Mutating a nanobody against a Rhodopseudomonas serine/threonine protein kinase

The site on this target, a serine/threonine protein kinase from Rhodopseudomonas sp. (possibly a single domain of it), posed a mixed chemical problem. Its strands carried aliphatic and aromatic side chains, while the surrounding loops were rich in aspartate and glutamate. A binder had to cover the nonpolar surface while accommodating charges that are costly to take out of water.

Target sequence: MLAAGQARAQAIWTDWRGSKFGTRIEYPSDLFAIQPEPDAQDGRTFAAADGAQIAAYGVFNDVVDFESAIAATTEGDAYSQVTYRRRHSGWAVVSGIRPIDGRPSVFYERYFLDPRKDVYHVVVMTYPTEAKATYDPIVRRIAGSLDSSRYTR

Starting nanobody: QVQLVESGGGLVQAGGSLRLSCAASGRTGSILLYGWFRQAPGKERESVAAINARDGTTHYADSVKGRFTISRDNSKNTVYLQMNSLKPEDTAVYYCAAGHHYGWDWTLLYKYWGQGTQVTVSS

Modelled complex:
Amino acid sequence: MLAAGQARAQAIWTDWRGSKFGTRIEYPSDLFAIQPEPDAQDGRTFAAADGAQIAAYGVFNDVVDFESAIAATTEGDAYSQVTYRRRHSGWAVVSGIRPIDGRPSVFYERYFLDPRKDVYHVVVMTYPTEAKATYDPIVRRIAGSLDSSRYTR
Amino acid sequence: QVQLVESGGGLVQAGGSLRLSCAASGRTGSILLYGWFRQAPGKERESVAAINARDGTTHYADSVKGRFTISRDNSKNTVYLQMNSLKPEDTAVYYCAAGHHYGWDWTLLYKYWGQGTQVTVSS
Repeated sequence: MLAAGQARAQAIWTDWRGSKFGTRIEYPSDLFAIQPEPDAQDGRTFAAADGAQIAAYGVFNDVVDFESAIAATTEGDAYSQVTYRRRHSGWAVVSGIRPIDGRPSVFYERYFLDPRKDVYHVVVMTYPTEAKATYDPIVRRIAGSLDSSRYTR
Repeated sequence: QVQLVESGGGLVQAGGSLRLSCAASGRTGSILLYGWFRQAPGKERESVAAINARDGTTHYADSVKGRFTISRDNSKNTVYLQMNSLKPEDTAVYYCAAGHHYGWDWTLLYKYWGQGTQVTVSS
């Protein structure tokens, strides 16, 4: 039985790579349990005991193009308060606050356009706002690891 | 911005039918999936059905296959859930949701949600 009430320091960072789109992230596998792969095989989800979640996936750029997806996310809506945006030609970050199951939660999304511009990759992370001190640095590292295993440079 | 408004919920006897509607408005051109979810009292929200907005492909939870049909009317920008052979265990608040992703049963990726419509199936 682990020490009560205290999250373990992240000793194990694990590489995950999607087979269909080549989406790649690192995540702390001692905090997040990998979930069953969806039928579409477009990505994967990872869940922590306190309700924090990660989803990493790819999208064909000719189905929903990169620019349209980012624009839709940055607009916000009645339920999502976008508090941070950063945009460059081949990647973007959007983050803010929204309720998840009635709990105020941080959402943090990073987008990365593949070098051939035929696929883009997304990592979406959500966690309760009361857990920001724990997850803010973890999320920055996960987001920074978002890449394409097809083109590692 | 995308807004989703559900309608069509109500009280129905077991074996009956209802048709739920979800009117979508705003910048809907980037939506890839529309989904129906439900949440019964004391239970986690669960995926029910989804439809791909580009190619019309549909997905269903095992518990509703053969009884429920999701469909979409592009001209009215409306998604429907036809619910037949209803059972008391179908009683829940039903939510329409939309997102920019492929994984139809990934609740956390649906970015836009309606307020829900109550469906009550009496025995």

Every structure and outcome here reflects a computed view of the interface, and none was measured at the bench. Numbering runs sequentially along each chain, not by an antibody scheme. Each variant was made from the best design so far, called the parent.

The first variant carried Tyr102Leu in CDR3. The tyrosine had rested against target Phe21, Asp42 and Val59, with its backbone hydrogen-bonded to Asp42. The mutation appeared inconsequential for predicted binding, and the parent was kept. Leucine touched only Asp42, while binder Trp106 picked up target Ala55. The aromatic ring was apparently dispensable in this pose.

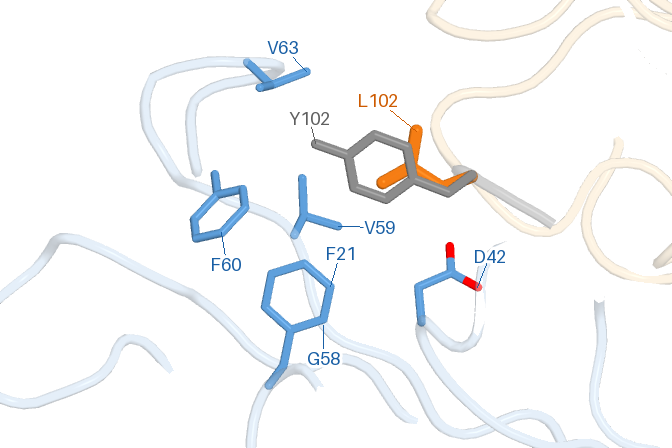
Tyr102Leu near target Phe21, Asp42 and Val59, with the old side chain gray, the new one orange and target residues blue. The close-ups each come from a single predicted structure, whose polar contacts are dashed; the text counts only contacts that most of the models share.

Gly103Lys and Lys111His were tried together. The glycine backbone had hydrogen-bonded to target Asp42, and the lysine had formed a salt bridge with target Glu109. Modelled binding rose sharply, and this variant became the parent. In a shifted pose, Lys103 lay against target Tyr57 and made a salt bridge with Asp42, while His111 hydrogen-bonded to target Tyr79 and touched Arg98. Binder His101 also gained a hydrogen bond to Tyr57. A positive charge plausibly suited the acidic loop, though neither mutation could be credited alone.

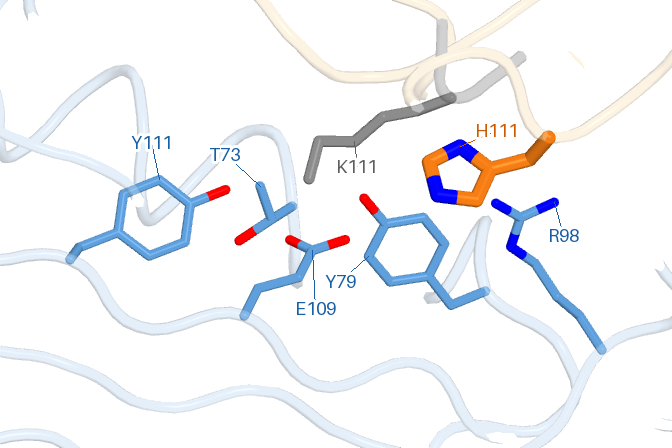
Lys111His with target Tyr79, Arg98 and Glu109.

The next variant combined Tyr102Met, Trp106Ile and His111Tyr. Tyr102 had touched target Val59 and Val63, Trp106 had spread over target Pro38, Gly43 through Thr45, Ala55 and Tyr57, and His111 had engaged target Tyr79 and Arg98. Once these mutations were made, the predicted interaction was greatly strengthened, and all three were carried forward. Met102 met target Val59 and Val64, Ile106 touched target Glu37, and the new tyrosine lay against target Arg98 and hydrogen-bonded to Glu109. Flexible methionine may have suited the valine patch, but the separate contributions were unresolved.

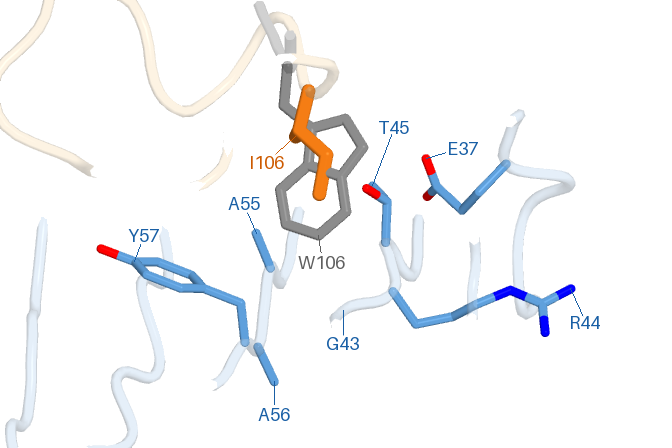
Trp106Ile with target Glu37, Thr45, Ala55 and Tyr57.

Ile106Leu moved the branch point of the side chain that touched target Glu37. Its computed effect on binding was unfavorable, so isoleucine stayed. Leucine only grazed target Thr45 and Ala55, and binder Lys103 lost a hydrogen bond to the backbone of target Asp39. Because the two residues are isomers, shape probably mattered more than hydrophobicity.

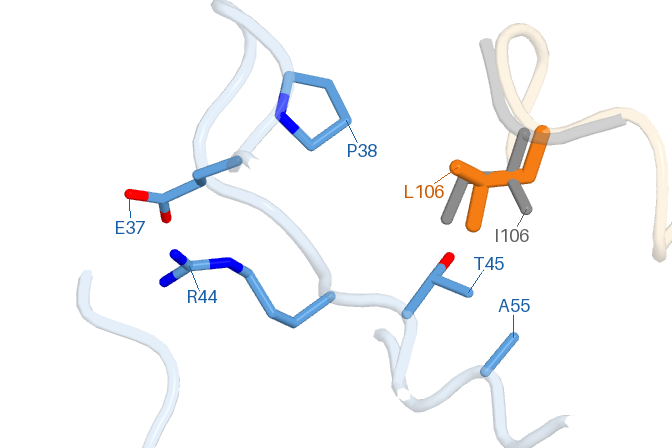
Ile106Leu with target Glu37, Thr45 and Ala55.

Arg27Tyr in CDR1 was paired with Arg54Gly in CDR2. Arg27 had brushed target Glu75, and Arg54 had leaned on target Val64. What the pair did was reduce predicted binding severely, and it was discarded. Neither new residue held a steady contact, the pose moved, and binder His101 lost its hydrogen bond to target Tyr57. Removing positive charges near an acidic surface may have contributed.

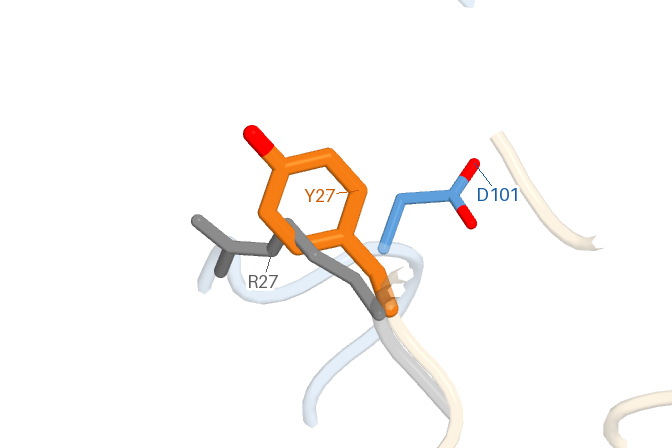
Arg27Tyr with target Asp101, the parent laid onto the variant's pose.

Tyr111His restored histidine where the binder's tyrosine had touched target Arg98 and hydrogen-bonded to Glu109. The mutant was expected to bind more avidly than the parent, and replaced it. His111 sat against target Ala78 and Arg98. Binder His100 gained contact with target Tyr79, and the backbone of binder Gln1 hydrogen-bonded to target Asp77. The smaller ring perhaps let this edge settle closer, which suggested that the earlier triple mutant had improved despite its tyrosine.

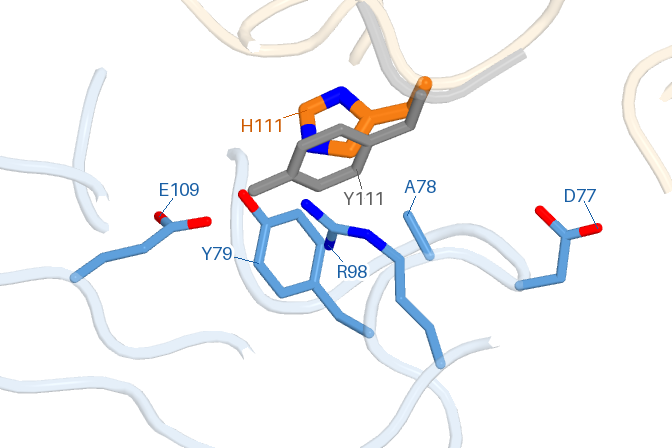
Binder Tyr111His with target Ala78, Tyr79, Arg98 and Glu109.

His101Leu and Leu109Val altered residues that shared target Tyr57. His101 had hydrogen-bonded to it, while Leu109 had covered it along with target Ala55 and Val124. The pair appeared highly detrimental to predicted binding and was not kept. No reliable pose emerged, so new contacts could not be read. Leucine lacks histidine's hydrogen-bonding groups and valine has less reach than leucine, and either could have been responsible.

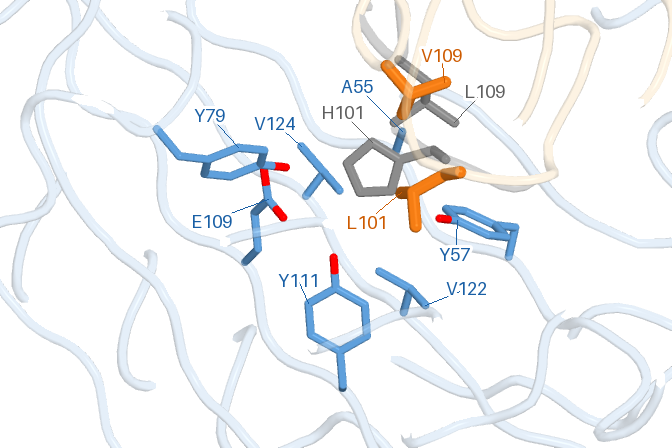
His101Leu and Leu109Val laid onto the parent's pose, with target Ala55, Tyr57 and Val124.

Arg54Leu and Asp55Gln were tried in CDR2, where the old residues had touched target Val64 and Val63, respectively. Modelled binding dropped steeply, and the parent stood. The nanobody could not be placed with confidence, leaving the loss unexplained. Nonpolar neighbors alone had been a poor guide to substitution here.

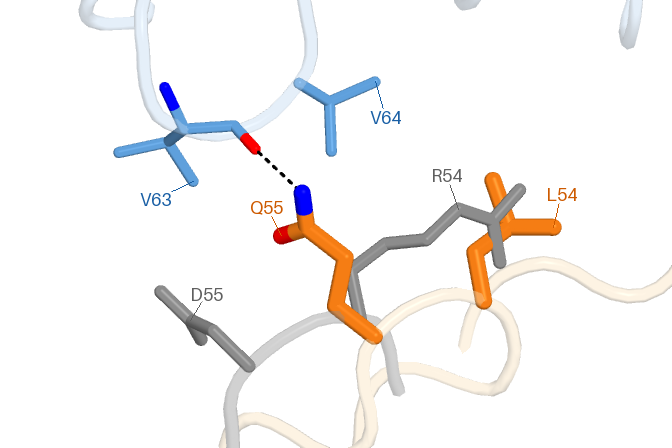
Arg54Leu and Asp55Gln with target Val63 and Val64.

Leu109Thr changed only the leucine lying on target Ala55, Tyr57 and Val124. With this mutation made, the computed interaction was badly undermined, and leucine was retained. Threonine kept just Tyr57, and binder Ile106 lost target Glu37. A shorter, polar side chain probably covered this hydrophobic patch poorly.

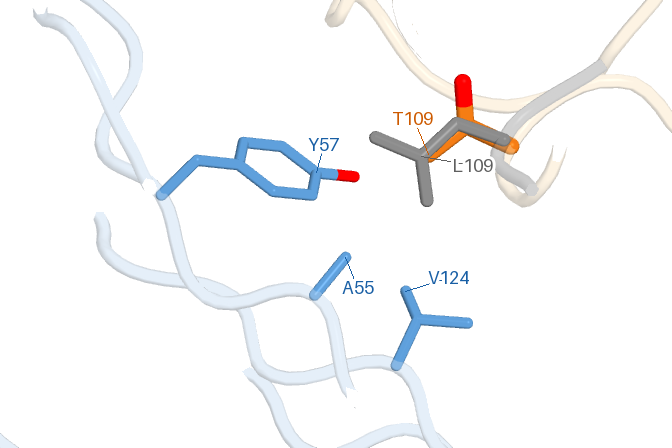
Leu109Thr with target Ala55, Tyr57 and Val124.

Ser30Asn, Leu32Trp and Arg54Phe came together. Ser30 had touched target Ala72, Arg54 had touched target Val64, and Leu32 had reached both. The prediction for the set was strongly unfavorable, and it was dropped. There was no trustworthy pose to inspect. The large rings may have fitted badly against these small target residues, but that remained a guess.

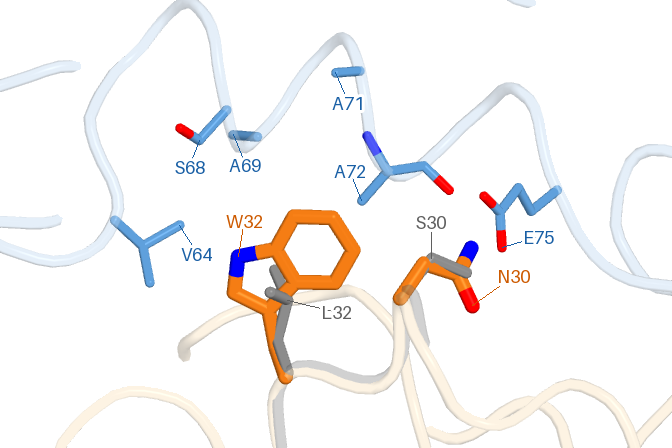
Leu32Trp and Ser30Asn laid onto the parent's pose, with target Val64, Ala72 and Glu75.

His101Ser was combined with Lys103Arg. His101 had hydrogen-bonded to target Tyr57. Lys103 had run along target Gly43 and Tyr57, pairing with Asp42 and hydrogen-bonding to the Asp39 backbone. In essence, the mutations cut predicted binding drastically, and the parent remained. No dependable complex was obtained. Keeping a positive charge at 103 was evidently insufficient, though the serine, the bulkier arginine or both could have caused the loss.

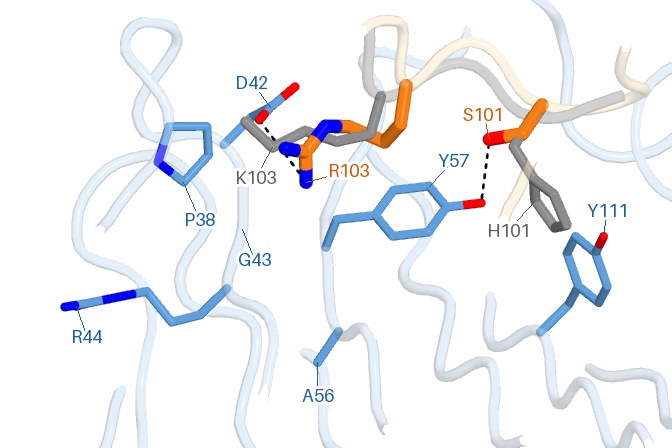
Lys103Arg and His101Ser with target Asp42, Gly43 and Tyr57.

Leu108Ile reshaped the side chain resting on target Gln53, Ala55 and Thr126. The mutant was expected to bind far less avidly than the parent and was set aside. Isoleucine kept Gln53 and Ala55 and added a backbone hydrogen bond to target Arg98, but lost Thr126. Binder Lys103 also released target Asp39. Branching nearer the backbone may have changed how CDR3 was seated.

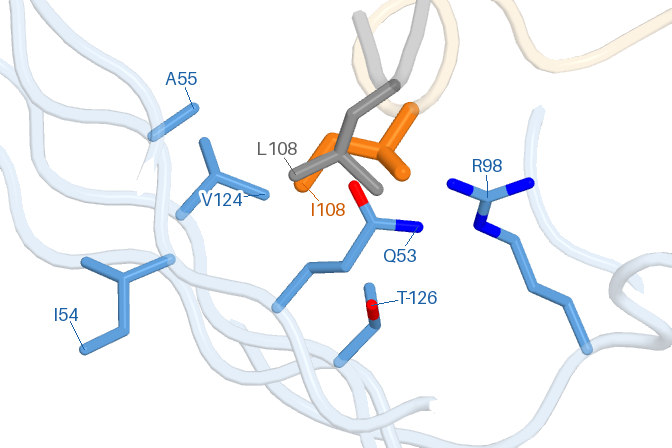
Leu108Ile with target Gln53, Ala55, Arg98 and Thr126.

Ser30Asp replaced the serine touching target Ala72. It appeared very detrimental to modelled binding, so serine stayed. The aspartate lay close to target Glu75, the pose shifted, and binder Arg54 and Lys103 lost contacts. Repulsion between the carboxylates was the likely cause.

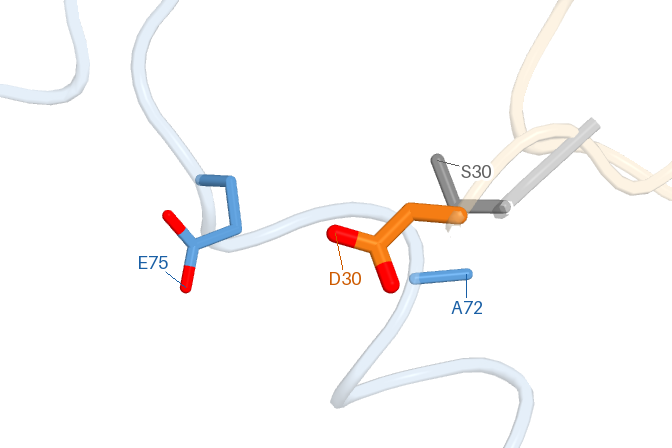
Ser30Asp with target Ala72 and Glu75.

Asp105Pro was tried with Leu108Asn. Asp105 had hydrogen-bonded to the backbone of target Asp39, and Leu108 had covered target Gln53, Ala55 and Thr126. Predicted binding fell a long way, and neither mutation was kept. Without a credible pose, the explanation rested on general chemistry: proline could have distorted the loop, and asparagine could have spoiled nonpolar packing.

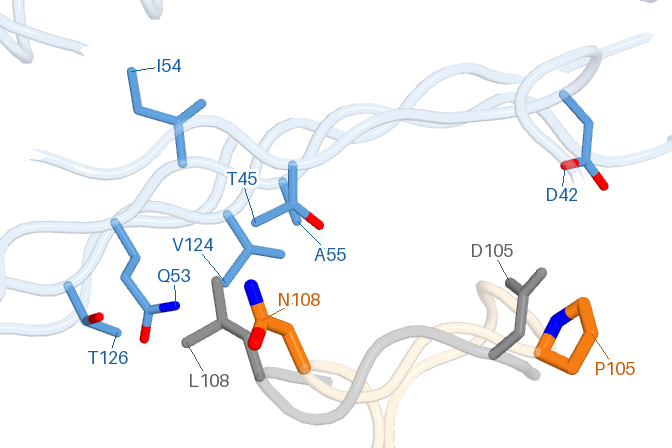
Leu108Asn and Asp105Pro laid onto the parent's pose, with target Asp42, Gln53, Ala55 and Thr126.

Gly29Tyr and Ser30His changed neighbors in CDR1. The glycine had no lasting contact, while the serine touched target Ala72. Once both were made, the modelled interaction was weakened, and the parent was retained. Tyr29 skimmed target Glu75 and His30 touched target Ala72 and Gly76, but binder His111 lost target Ala78. These contacts did not clearly explain the decline.

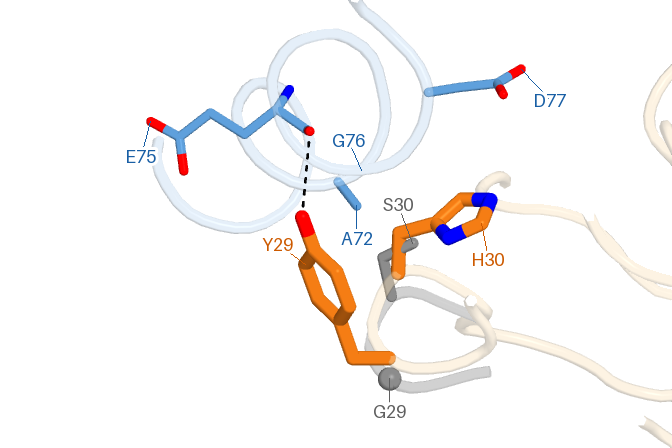
Ser30His and Gly29Tyr with target Ala72, Glu75 and Gly76.

Asp55Asn, Leu108Met and Leu109Phe were introduced together. Asp55 had touched target Val63, and the leucines had between them covered target Gln53, Ala55, Tyr57, Val124 and Thr126. The computed effect was strongly unfavorable, and the set was discarded. Its placement was too uncertain to show contacts. Longer or larger side chains may have crowded the strand surface, although the CDR2 mutation could also have mattered.

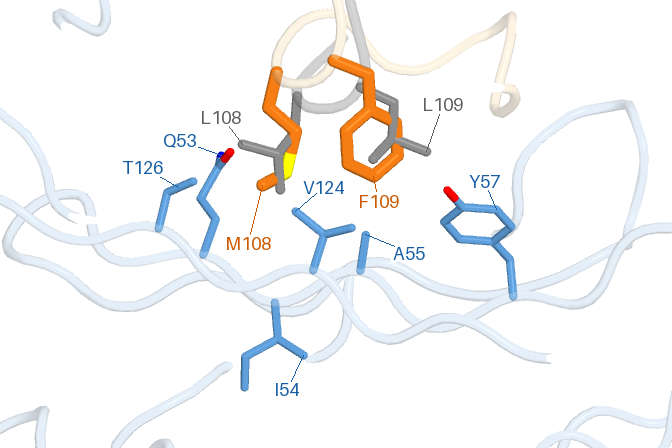
Leu108Met and Leu109Phe with target Gln53, Ala55, Tyr57, Val124 and Thr126.

Leu32Ile was paired with Ile106Tyr. Leu32 had touched target Val64 and Ala72, and Ile106 had touched target Glu37 and Ala55. What these mutations did was greatly reduce predicted binding, leaving the parent in place. Ile32 kept the same partners. Tyr106 spread more widely, hydrogen-bonding to target Glu37 and the backbones of Gly43 and Arg44, but binder Lys103 lost target Asp39 and Gly43. The ring may have gained its contacts at the lysine's expense, though its effect was not isolated.

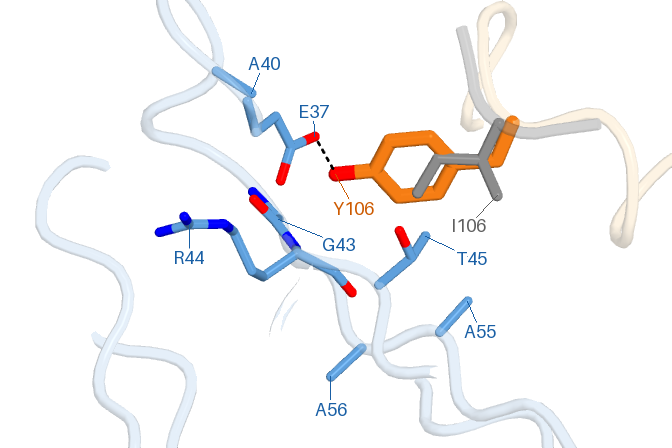
Ile106Tyr with target Glu37, Gly43, Arg44 and Thr45.

The best design overall was the parent established by Tyr111His. It differed from the start by Tyr102Met, Gly103Lys, Trp106Ile and Lys111His, and was predicted to bind far better, with a confidently modelled interface.

Final nanobody: QVQLVESGGGLVQAGGSLRLSCAASGRTGSILLYGWFRQAPGKERESVAAINARDGTTHYADSVKGRFTISRDNSKNTVYLQMNSLKPEDTAVYYCAAGHHMKWDITLLYHYWGQGTQVTVSS

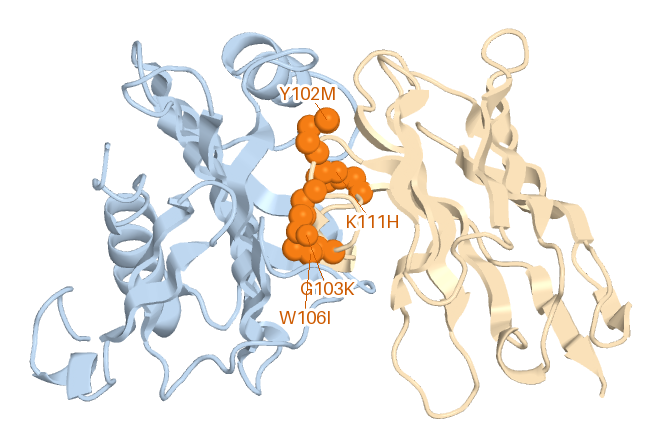
The whole final complex, with the target pale blue, the binder pale orange and side chains that differ from the start as orange spheres.

Taken together, the predictions favored an interface carried by CDR3. On the target's strands, they favored leucines at binder positions 108 and 109 around target Ala55, with binder His101 hydrogen-bonded to target Tyr57. At the acidic loop, the best design used Lys103 to pair with target Asp42 and, alongside binder Asp105, to hold the backbone of target Asp39. Isoleucine was preferred to leucine at binder position 106, and histidine to tyrosine at 111. Binder Met102 covered target valines, though its own contribution was never isolated, and binder Ser30, Leu32, Arg54 and Asp55 supplied the flanking contacts.

The predictions argued against a negative charge at binder position 30, a short polar residue at 109 and altered branching at 106 or 108. Less directly, since these came only in combinations, they disfavored bulky CDR1 residues and replacing binder Arg54 or His101. They also gave reason to distrust new contacts gained while binder Lys103 lost its hold on the target's acidic loop.